Fitting an antibody to the helical start of a UPF0122 protein

How does an antibody grip a surface where greasy and charged side chains sit side by side? On UPF0122 protein GX864_03605, from the Terrabacteria group, the site mixes hydrophobic M1, I4, I5 and L6 with acidic E2, E9 and D12, beside a second stretch running from Y29 to N33. A binder has to cover the former without stranding the polar groups it buries along the way.

The target sequence: MEEIILLNELYDYYGELLTEKQRFYFEKYYFENLTMQEIAEIESVSKNAVSKQLDTIVKKLKDYEDKLKLKNKKENIRKIINKLDQEVQEEIEKHL

The starting antibody Fv: VH: EVQLLESGGGLVQPGGSLRLSCAASGFIFDDYTMSWVRQAPGKGLEWVSTIYKKKKYTYDAESVKGRFTISRDNSKNTLYLQMNSLRAEDTAVYYCAKIDFTSTEDSYTTSLDPWGQGTLVTVSS VL: QSALTQPRSVSGSPGQSVTISCTGTRSDIGDHNSVSWYQQHPGKAPKVIIYDDSKRPSGVPDRFSGSKSGNTASLTISGLQAEDEADYYCSANLEREILFGGGTKVTVL

In silico complex, binder last:
């Protein structure tokens, strides 16, 4: 559960940086819950080719976060502003 | 204060349908992954279904897959469980729970915190 | 059915320590799946008392401790008190599901 929640969050930040084909593989496997074999059949490729493509995509998403840290920065900002007046907190949240 | 309040439970015949609701307050609802967990009378906890915060993606227990549908309306701060083709073994208290997820520098943790007080679903002839 | 094995019950006298085991397969618990523990008093909703194998949420007494070794997680309640009489559930966070243990009733003698 933890890994898939993380990957969903990273995809929200960085999914648009992936190619259309990479988004297709990620969404079929992680969002639509297709097996690697089912994806392989749709794409007319081997199961191993699907597995390698998914591994590459996950590494790309994690590398984007390692370099850009958009998720980490947003989470840290939210911790700091949690103690502010509700009106100020809501105004800042609009820009996150 | 974070609050989760389930409703919509009741008595239903086998093969029937029910829709559960969970009203959420005290947190930014659309930032959190949400789950349903059930407990049959006198029995243990069983995970039912989880929905990601953007309502794009759901994960269901094998025992309910194809019969139950988790959904959410982030504009109403409400989580739903549509239960179809109900069976006697679906009789349980159904809890709404928030996934508390923390991620820092390749470290991340989850727990179900908090839980609602539950709503009873009884499936009986 | 639960995929994680817990004893049905444990008991102790006030001030003693009790330990609850939670055993799964390597793929259920192992080094990669975090374990949480939930306390449930009769007629109440569960409450998290341990997460990430050994961490305590704010407000949980330090007499509750969690550990994990191999395929087994453990919850220890030291200095047992009457209010600790409850059911206790372990959970493992798998990739696409959450597994619960069958639950353990703690009785304070």
């Amino acid at each position: 559960m933890e890994e898939i929640i993380l990957l969903n969050e990273l995809y929200d930040y960085y999914g648009e940086l992936l190619t259309e084909k990479q988004r297709f593989y990620f969404e079929k496997y992680y969002f639509e819950n297709l097996t690697m074999q089912e994806i392989a059949e749709i794409e007319s490729v081997s199961k191993n080719a699907v597995s390698k493509q998914l591994d590459t995509i996950v590494k790309k998403l994690k590398d984007y976060e390692d370099k850009l840290k958009l998720k980490n920065k947003k989470e840290n900002i939210r911790k700091i502003i949690n103690k502010l007046d509700q009106e100020v907190q809501e105004e800042i949240e609009k820009h996150l | 204060e974070v609050q989760l309040l389930e409703s919509g439970g009741g008595l239903v015949q086998p093969g029937g349908s029910l829709r559960l609701s969970c009203a959420a307050s005290g947190f930014i609802f659309d930032d959190y992954t949400m789950s349903w967990v059930r407990q049959a009378p006198g029995k243990g906890l069983e995970w039912v279904s989880t929905i990601y915060k953007k309502k794009k993606y759901t994960y269901d227990a094998e025992s309910v897959k194809g019969r139950f549908t988790i959904s959410r309306d982030n504009s109403k701060n409400t989580l739903y469980l549509q239960m179809n083709s109900l069976r006697a073994e679906d009789t349980a208290v159904y809890y709404c729970a928030k996934i508390d997820f923390t991620s820092t520098e390749d470290s991340y943790t989850t727990s179900l915190d908090p839980w609602g007080q539950g709503t009873l679903v009884t499936v009986s002839s | 059915q639960s995929a994680l094995t817990q004893p049905r019950s444990v008991s102790g006298s006030p001030g003693q320590s009790v330990t609850i085991s939670c055993t799964g397969t390597r793929s259920d618990i192992g080094d990669h799946n975090s374990v949480s523990w939930y306390q449930q008093h009769p007629g109440k909703a569960p409450k998290v008392i341990i997460y990430d194998d050994s961490k305590r949420p704010s407000g949980v007494p330090d007499r509750f401790s969690g550990s994990k070794s191999g395929n087994t997680a453990s919850l220890t309640i030291s200095g047992l008190q009457a209010e600790d009489e409850a059911d206790y559930y372990c959970s493992a966070n798998l990739e696409r599901e959450i597994l619960f243990g069958g639950g353990t009733k703690v009785t304070v003698l």

All structures and binding effects here are computed rather than measured. H: and L: mark the antibody's heavy and light chains, each numbered sequentially, and unprefixed residues belong to the target. Each design edits the running best, initially the starting antibody.

The first edit is H:I99->L, in CDR-H3, where the isoleucine rests against I5. This variant is predicted to bind on par with the running best. Leucine still meets I5, although H:T33 no longer does, so either hydrophobic shape seems acceptable. The edit is not kept.

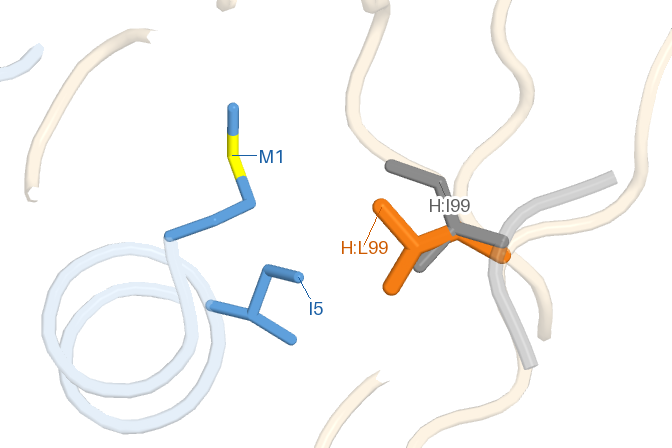
H:I99->L near M1 and I5, with the old side chain gray, the new one orange and target residues blue. Throughout, dashed lines are the polar contacts of just the one model drawn; some don't hold up in repeat predictions, and the text doesn't count them.

Next come H:Y52->F and L:L94->A. The CDR-H2 tyrosine lies against N8, E9 and D12, hydrogen bonding to D12 and the backbone of N8 and E9, while the CDR-L3 leucine pairs backbones with M1. The variant is predicted to be a worse binder than the running best. It has no reliable pose. Losing the tyrosine hydroxyl is a plausible cause, but the edits cannot be separated.

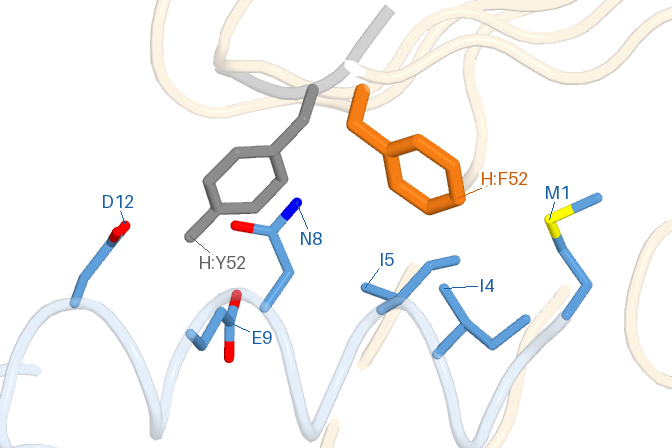
H:Y52->F with M1, I4, I5, N8, E9 and D12.

H:T50->E and H:I99->P replace residues touching M1 and I5, respectively. Modelling places the pair below the running best. Its placement is uncertain, though a charge beside methionine or a proline constraining CDR-H3 could each be costly.

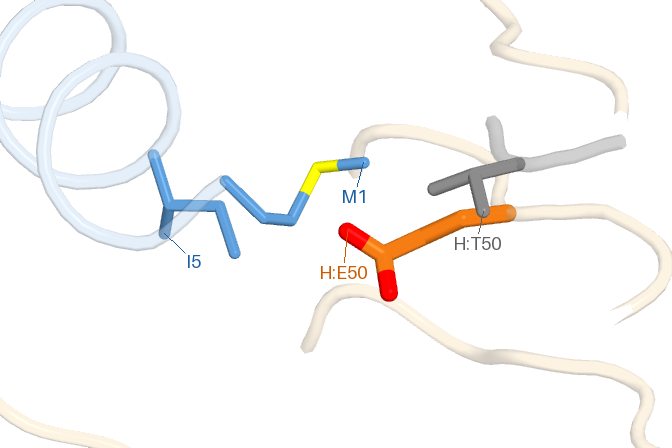
H:T50->E with M1 and I5.

L:R96->I changes a CDR-L3 arginine that leans on I4 and hydrogen bonds to N33 and the Y29 backbone. Given this edit, the variant is expected to fall short of the running best. No dependable pose emerges, but isoleucine has neither arginine's reach nor its side-chain hydrogen bond donors.

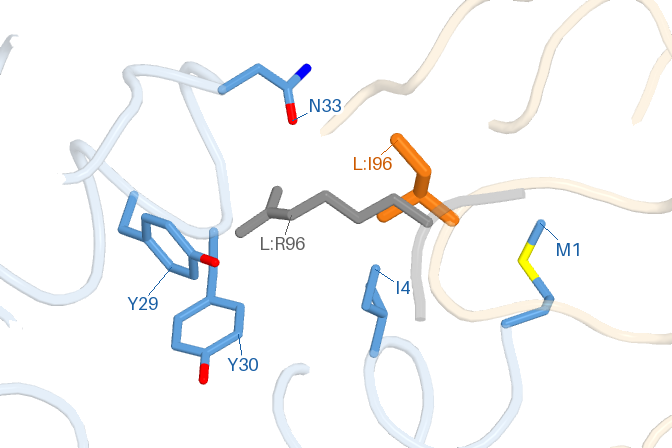
L:R96->I with M1, I4, Y29, Y30 and N33.

L:N93->S shortens a CDR-L3 residue that presses against E2. Checked in silico, it looks like an upgrade. The serine hydrogen bonds to E2, probably because its shorter side chain positions a donor better. This becomes the running best.

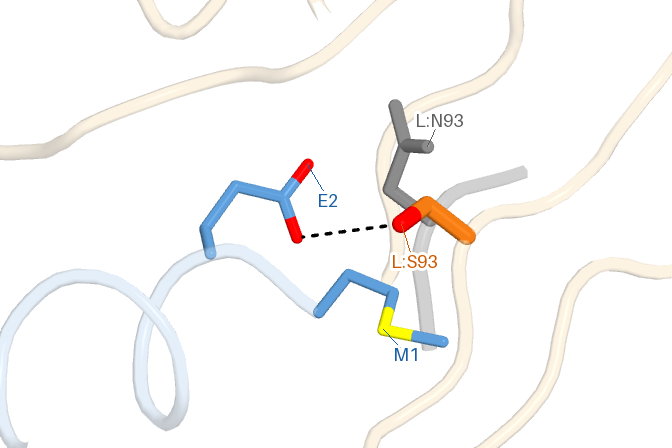
L:N93->S with M1 and E2.

H:K53->H alters a CDR-H2 lysine that touches E9 and forms a salt bridge with it. The variant is expected to bind about as well as the running best. Histidine hydrogen bonds to N8 and D12 and lies against N8 and E9, while H:Y108 reaches K71. These contacts may offset the lost salt bridge, and the lysine stays.

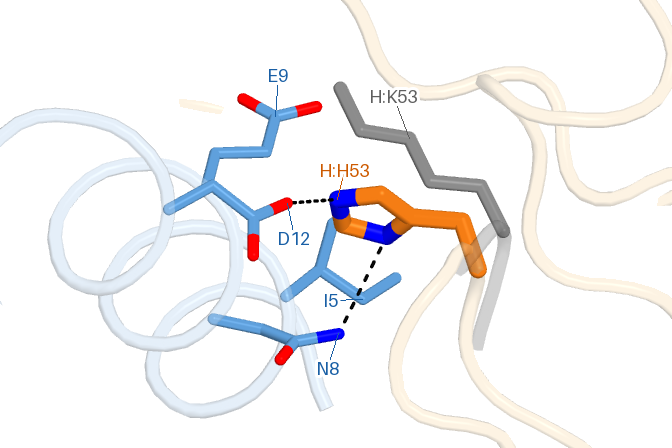
H:K53->H with I5, N8, E9 and D12.

L:E95->A and L:R96->L arrive together. The glutamate pairs backbones with M1 and touches I4, and the arginine spans I4, Y29 and N33. This variant is predicted to be a far worse binder than the running best. Its pose is unresolved. Losing the arginine's hydrogen bonds again is a likely contributor, though the alanine may share the blame.

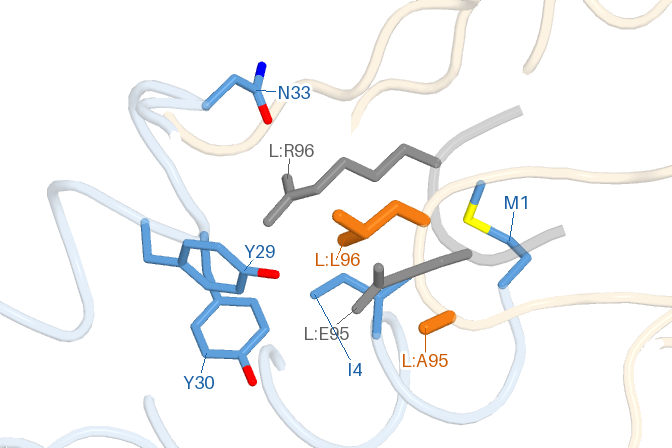
L:R96->L and L:E95->A with M1, I4, Y29, Y30 and N33.

In the same loop, L:L94->F and L:E97->Q change the leucine whose backbone binds M1 and a glutamate that only grazes M1. The computed ranking puts them below the running best. Without a trustworthy pose, the contacts offer no explanation.

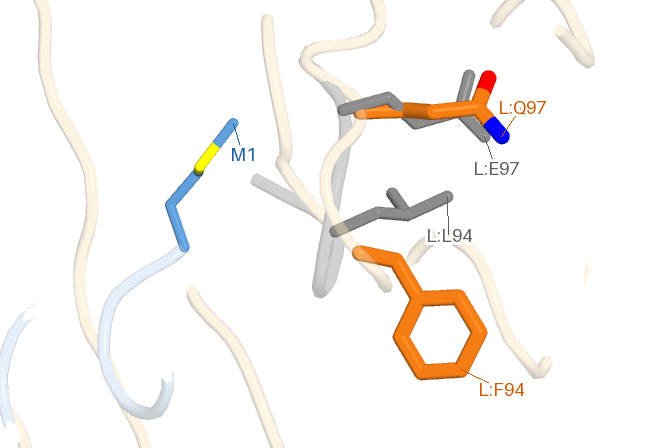
L:L94->F and L:E97->Q near M1, with the variant laid onto the earlier design's pose.

H:D31->I replaces a CDR-H1 aspartate that sits against R78 in a salt bridge, but also lies near the like-charged E93. The variant is expected to roughly equal the running best. Isoleucine still touches R78, H:K53 now sits near that positive charge, and L:S93 gains a hydrogen bond to the M1 backbone. Removing an attraction and a repulsion together may cancel out. The edit is not carried forward.

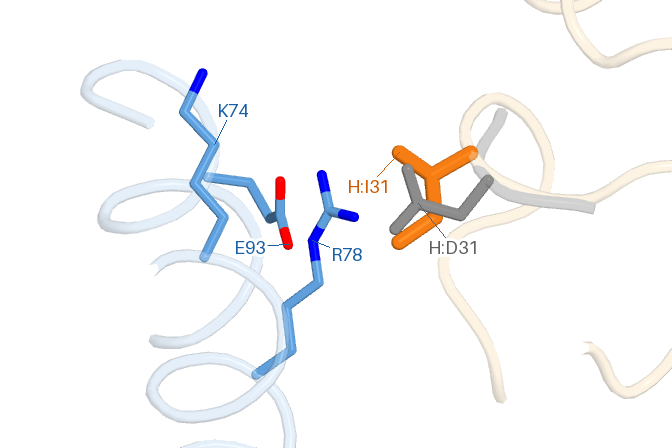
H:D31->I with K74, R78 and E93.

H:Y57->L and H:T109->I change a CDR-H2 tyrosine resting on N8 and F31 and a CDR-H3 threonine that brushes E2. In silico, the pair looks like a downgrade. No convincing pose is available to show which edit is responsible.

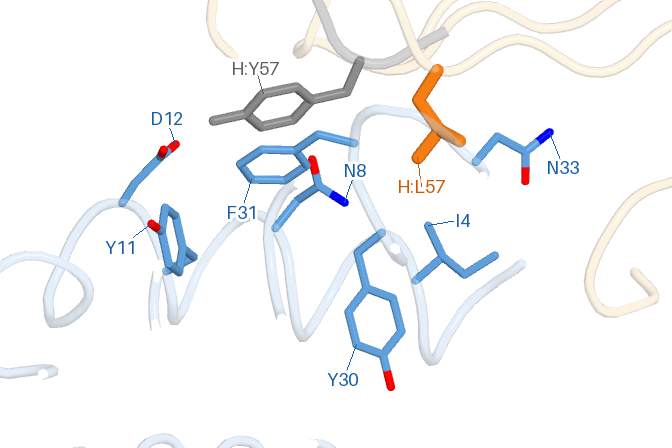
H:Y57->L with I4, N8, Y11, D12, Y30, F31 and N33.

H:T110->V swaps a hydroxyl for a methyl in CDR-H3, where the threonine touches E2 and hydrogen bonds to it through both side chain and backbone. This variant is predicted to bind more strongly than the running best. Valine keeps the backbone bond and nestles against both M1 and E2. L:S93 adds a hydrogen bond to the M1 backbone, while L:E95 leaves I4. Covering methionine seems worth more than the hydroxyl, perhaps because E2 has other polar partners. This is the new running best.

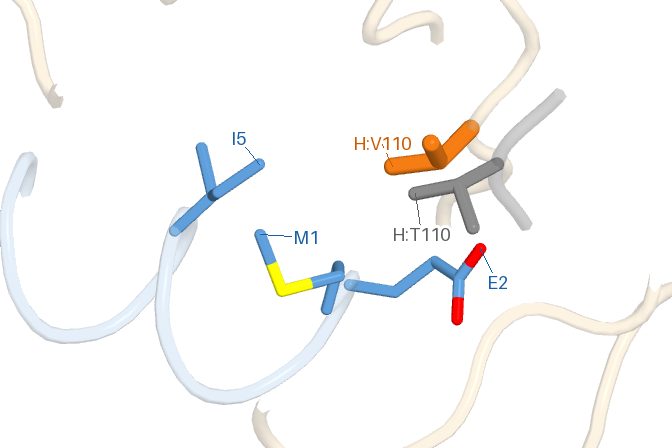
H:T110->V with M1, E2 and I5.

L:R96->W returns to the arginine, which now lies against I4 and N33 while hydrogen bonding to N33 and the Y29 backbone. The variant is predicted to bind far worse than the running best. It cannot be placed with confidence. A rigid indole probably cannot reproduce the flexible arginine's polar contacts, so bulk alone appears insufficient.

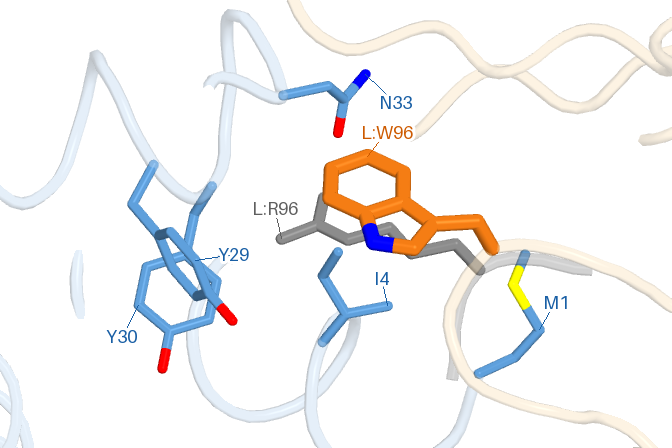
L:R96->W with M1, I4, Y29, Y30 and N33, the variant laid onto the earlier design's pose.

L:S93->A removes the hydroxyl from the serine that hydrogen bonds to E2 and the M1 backbone. Modelling places it far below the running best. Alanine hardly reaches either residue, and L:E95 returning to I4 does not compensate. Taken with the asparagine, this suggests the position needs a well-placed donor as well as small size.

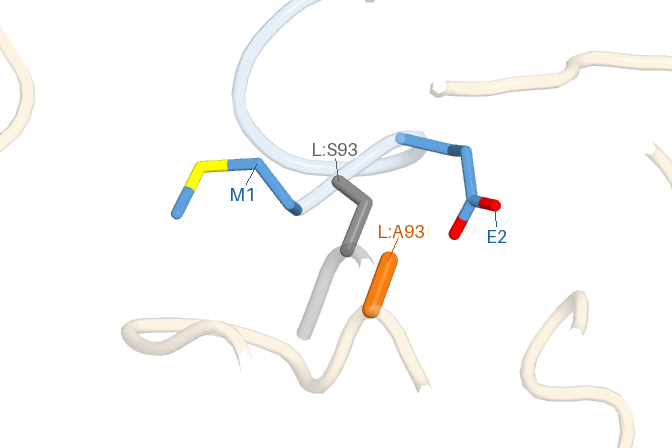
L:S93->A with M1 and E2.

H:T50->G and H:Y57->K alter the threonine on M1 and the tyrosine on N8 and F31. Given both, the variant is expected to fall short of the running best. Glycine makes no stable contact, and lysine keeps only F31. L:E95 regains I4, but L:I98 loses M1 and L:S93 loses its bond to the M1 backbone. A loosened hold on M1 may explain the drop, though neither edit is isolated.

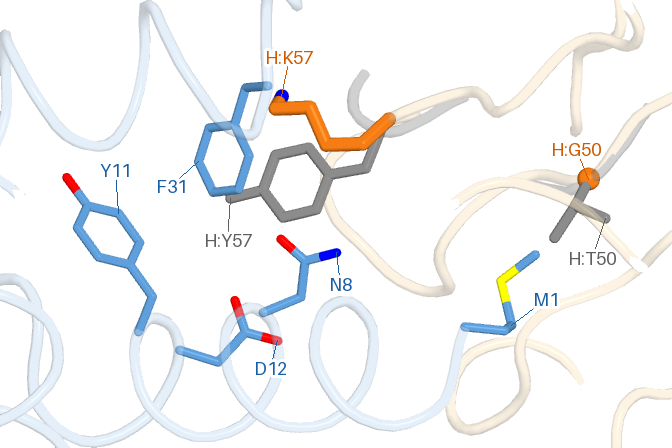
H:Y57->K and H:T50->G with M1, N8, Y11, D12 and F31.

L:R96->N puts a short polar residue in place of the arginine that reaches I4, Y29 and N33. Checked in silico, it looks like a large downgrade. There is no reliable pose, but polarity alone seems inadequate. Across the substitutions here, arginine's combination of length, charge and donors appears to matter.

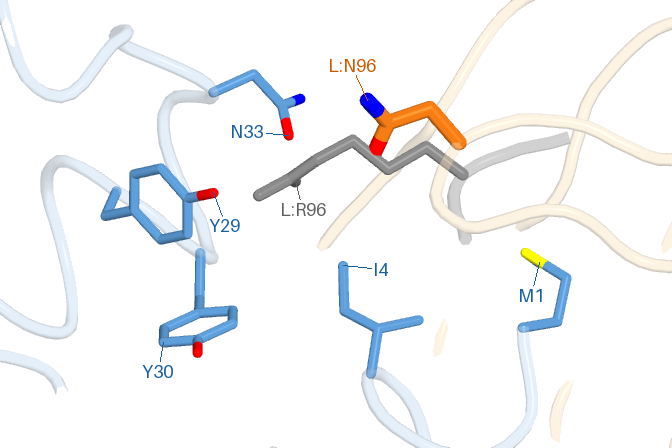
L:R96->N with M1, I4, Y29, Y30 and N33, the variant laid onto the earlier design's pose.

H:Y57->L now comes with H:S103->A. The tyrosine rests on N8 and F31, while the CDR-H3 serine, initially bonded to K71, has no steady target contact by this point. The variant is predicted to bind more strongly than the running best. Leucine settles against Y30 and N33, and the alanine makes no lasting contact either. H:Y52 moves onto M1, I4 and I5, and H:D31 leaves R78 and E93. This repacking over hydrophobic residues may explain the gain. Yet the same leucine lost ground with a different partner edit on an earlier background, so it cannot take sole credit. Both edits are kept.

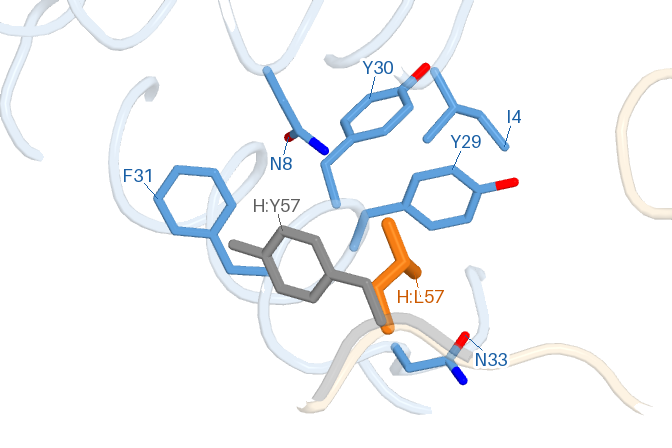
H:Y57->L with I4, N8, Y29, Y30, F31 and N33, the old binder laid onto the new pose.

That design is the overall best, carrying L:N93->S, H:T110->V, H:Y57->L and H:S103->A. It is predicted to bind far better than the start, with moderate confidence in the modelled interface.

Its sequence: VH: EVQLLESGGGLVQPGGSLRLSCAASGFIFDDYTMSWVRQAPGKGLEWVSTIYKKKKLTYDAESVKGRFTISRDNSKNTLYLQMNSLRAEDTAVYYCAKIDFTATEDSYTVSLDPWGQGTLVTVSS VL: QSALTQPRSVSGSPGQSVTISCTGTRSDIGDHNSVSWYQQHPGKAPKVIIYDDSKRPSGVPDRFSGSKSGNTASLTISGLQAEDEADYYCSASLEREILFGGGTKVTVL

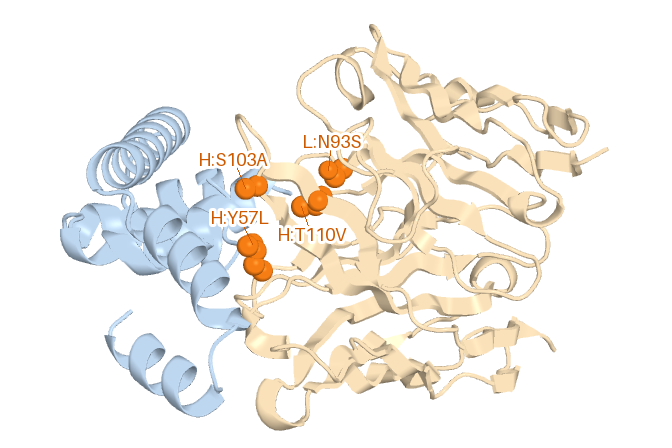
The final complex, with the target pale blue, the binder pale orange and side chains that differ from the start as orange spheres.

The predictions favor a binder that wraps the target's N-terminus. M1 takes nonpolar contact from H:T50, H:Y52, H:I99, H:V110 and L:I98, with backbone hydrogen bonds from L:L94 and L:E95. E2 is best served by a small hydroxyl donor at L:93. Aromatic H:Y52, H:Y59, H:F101 and H:Y108 cover the I4, I5 and L6 patch, though the last three were never varied. At the second stretch, the models favor long, positive L:R96 reaching Y29, and accommodate leucine at H:57 against Y30 and N33. H:K53 and H:K54 finish in salt bridges with D12, but charge at H:53, as at H:31, appears negotiable. The changes to avoid are replacing L:R96, stripping the hydroxyl from L:S93 and, on the less certain evidence of paired edits, disturbing the residues that enclose M1.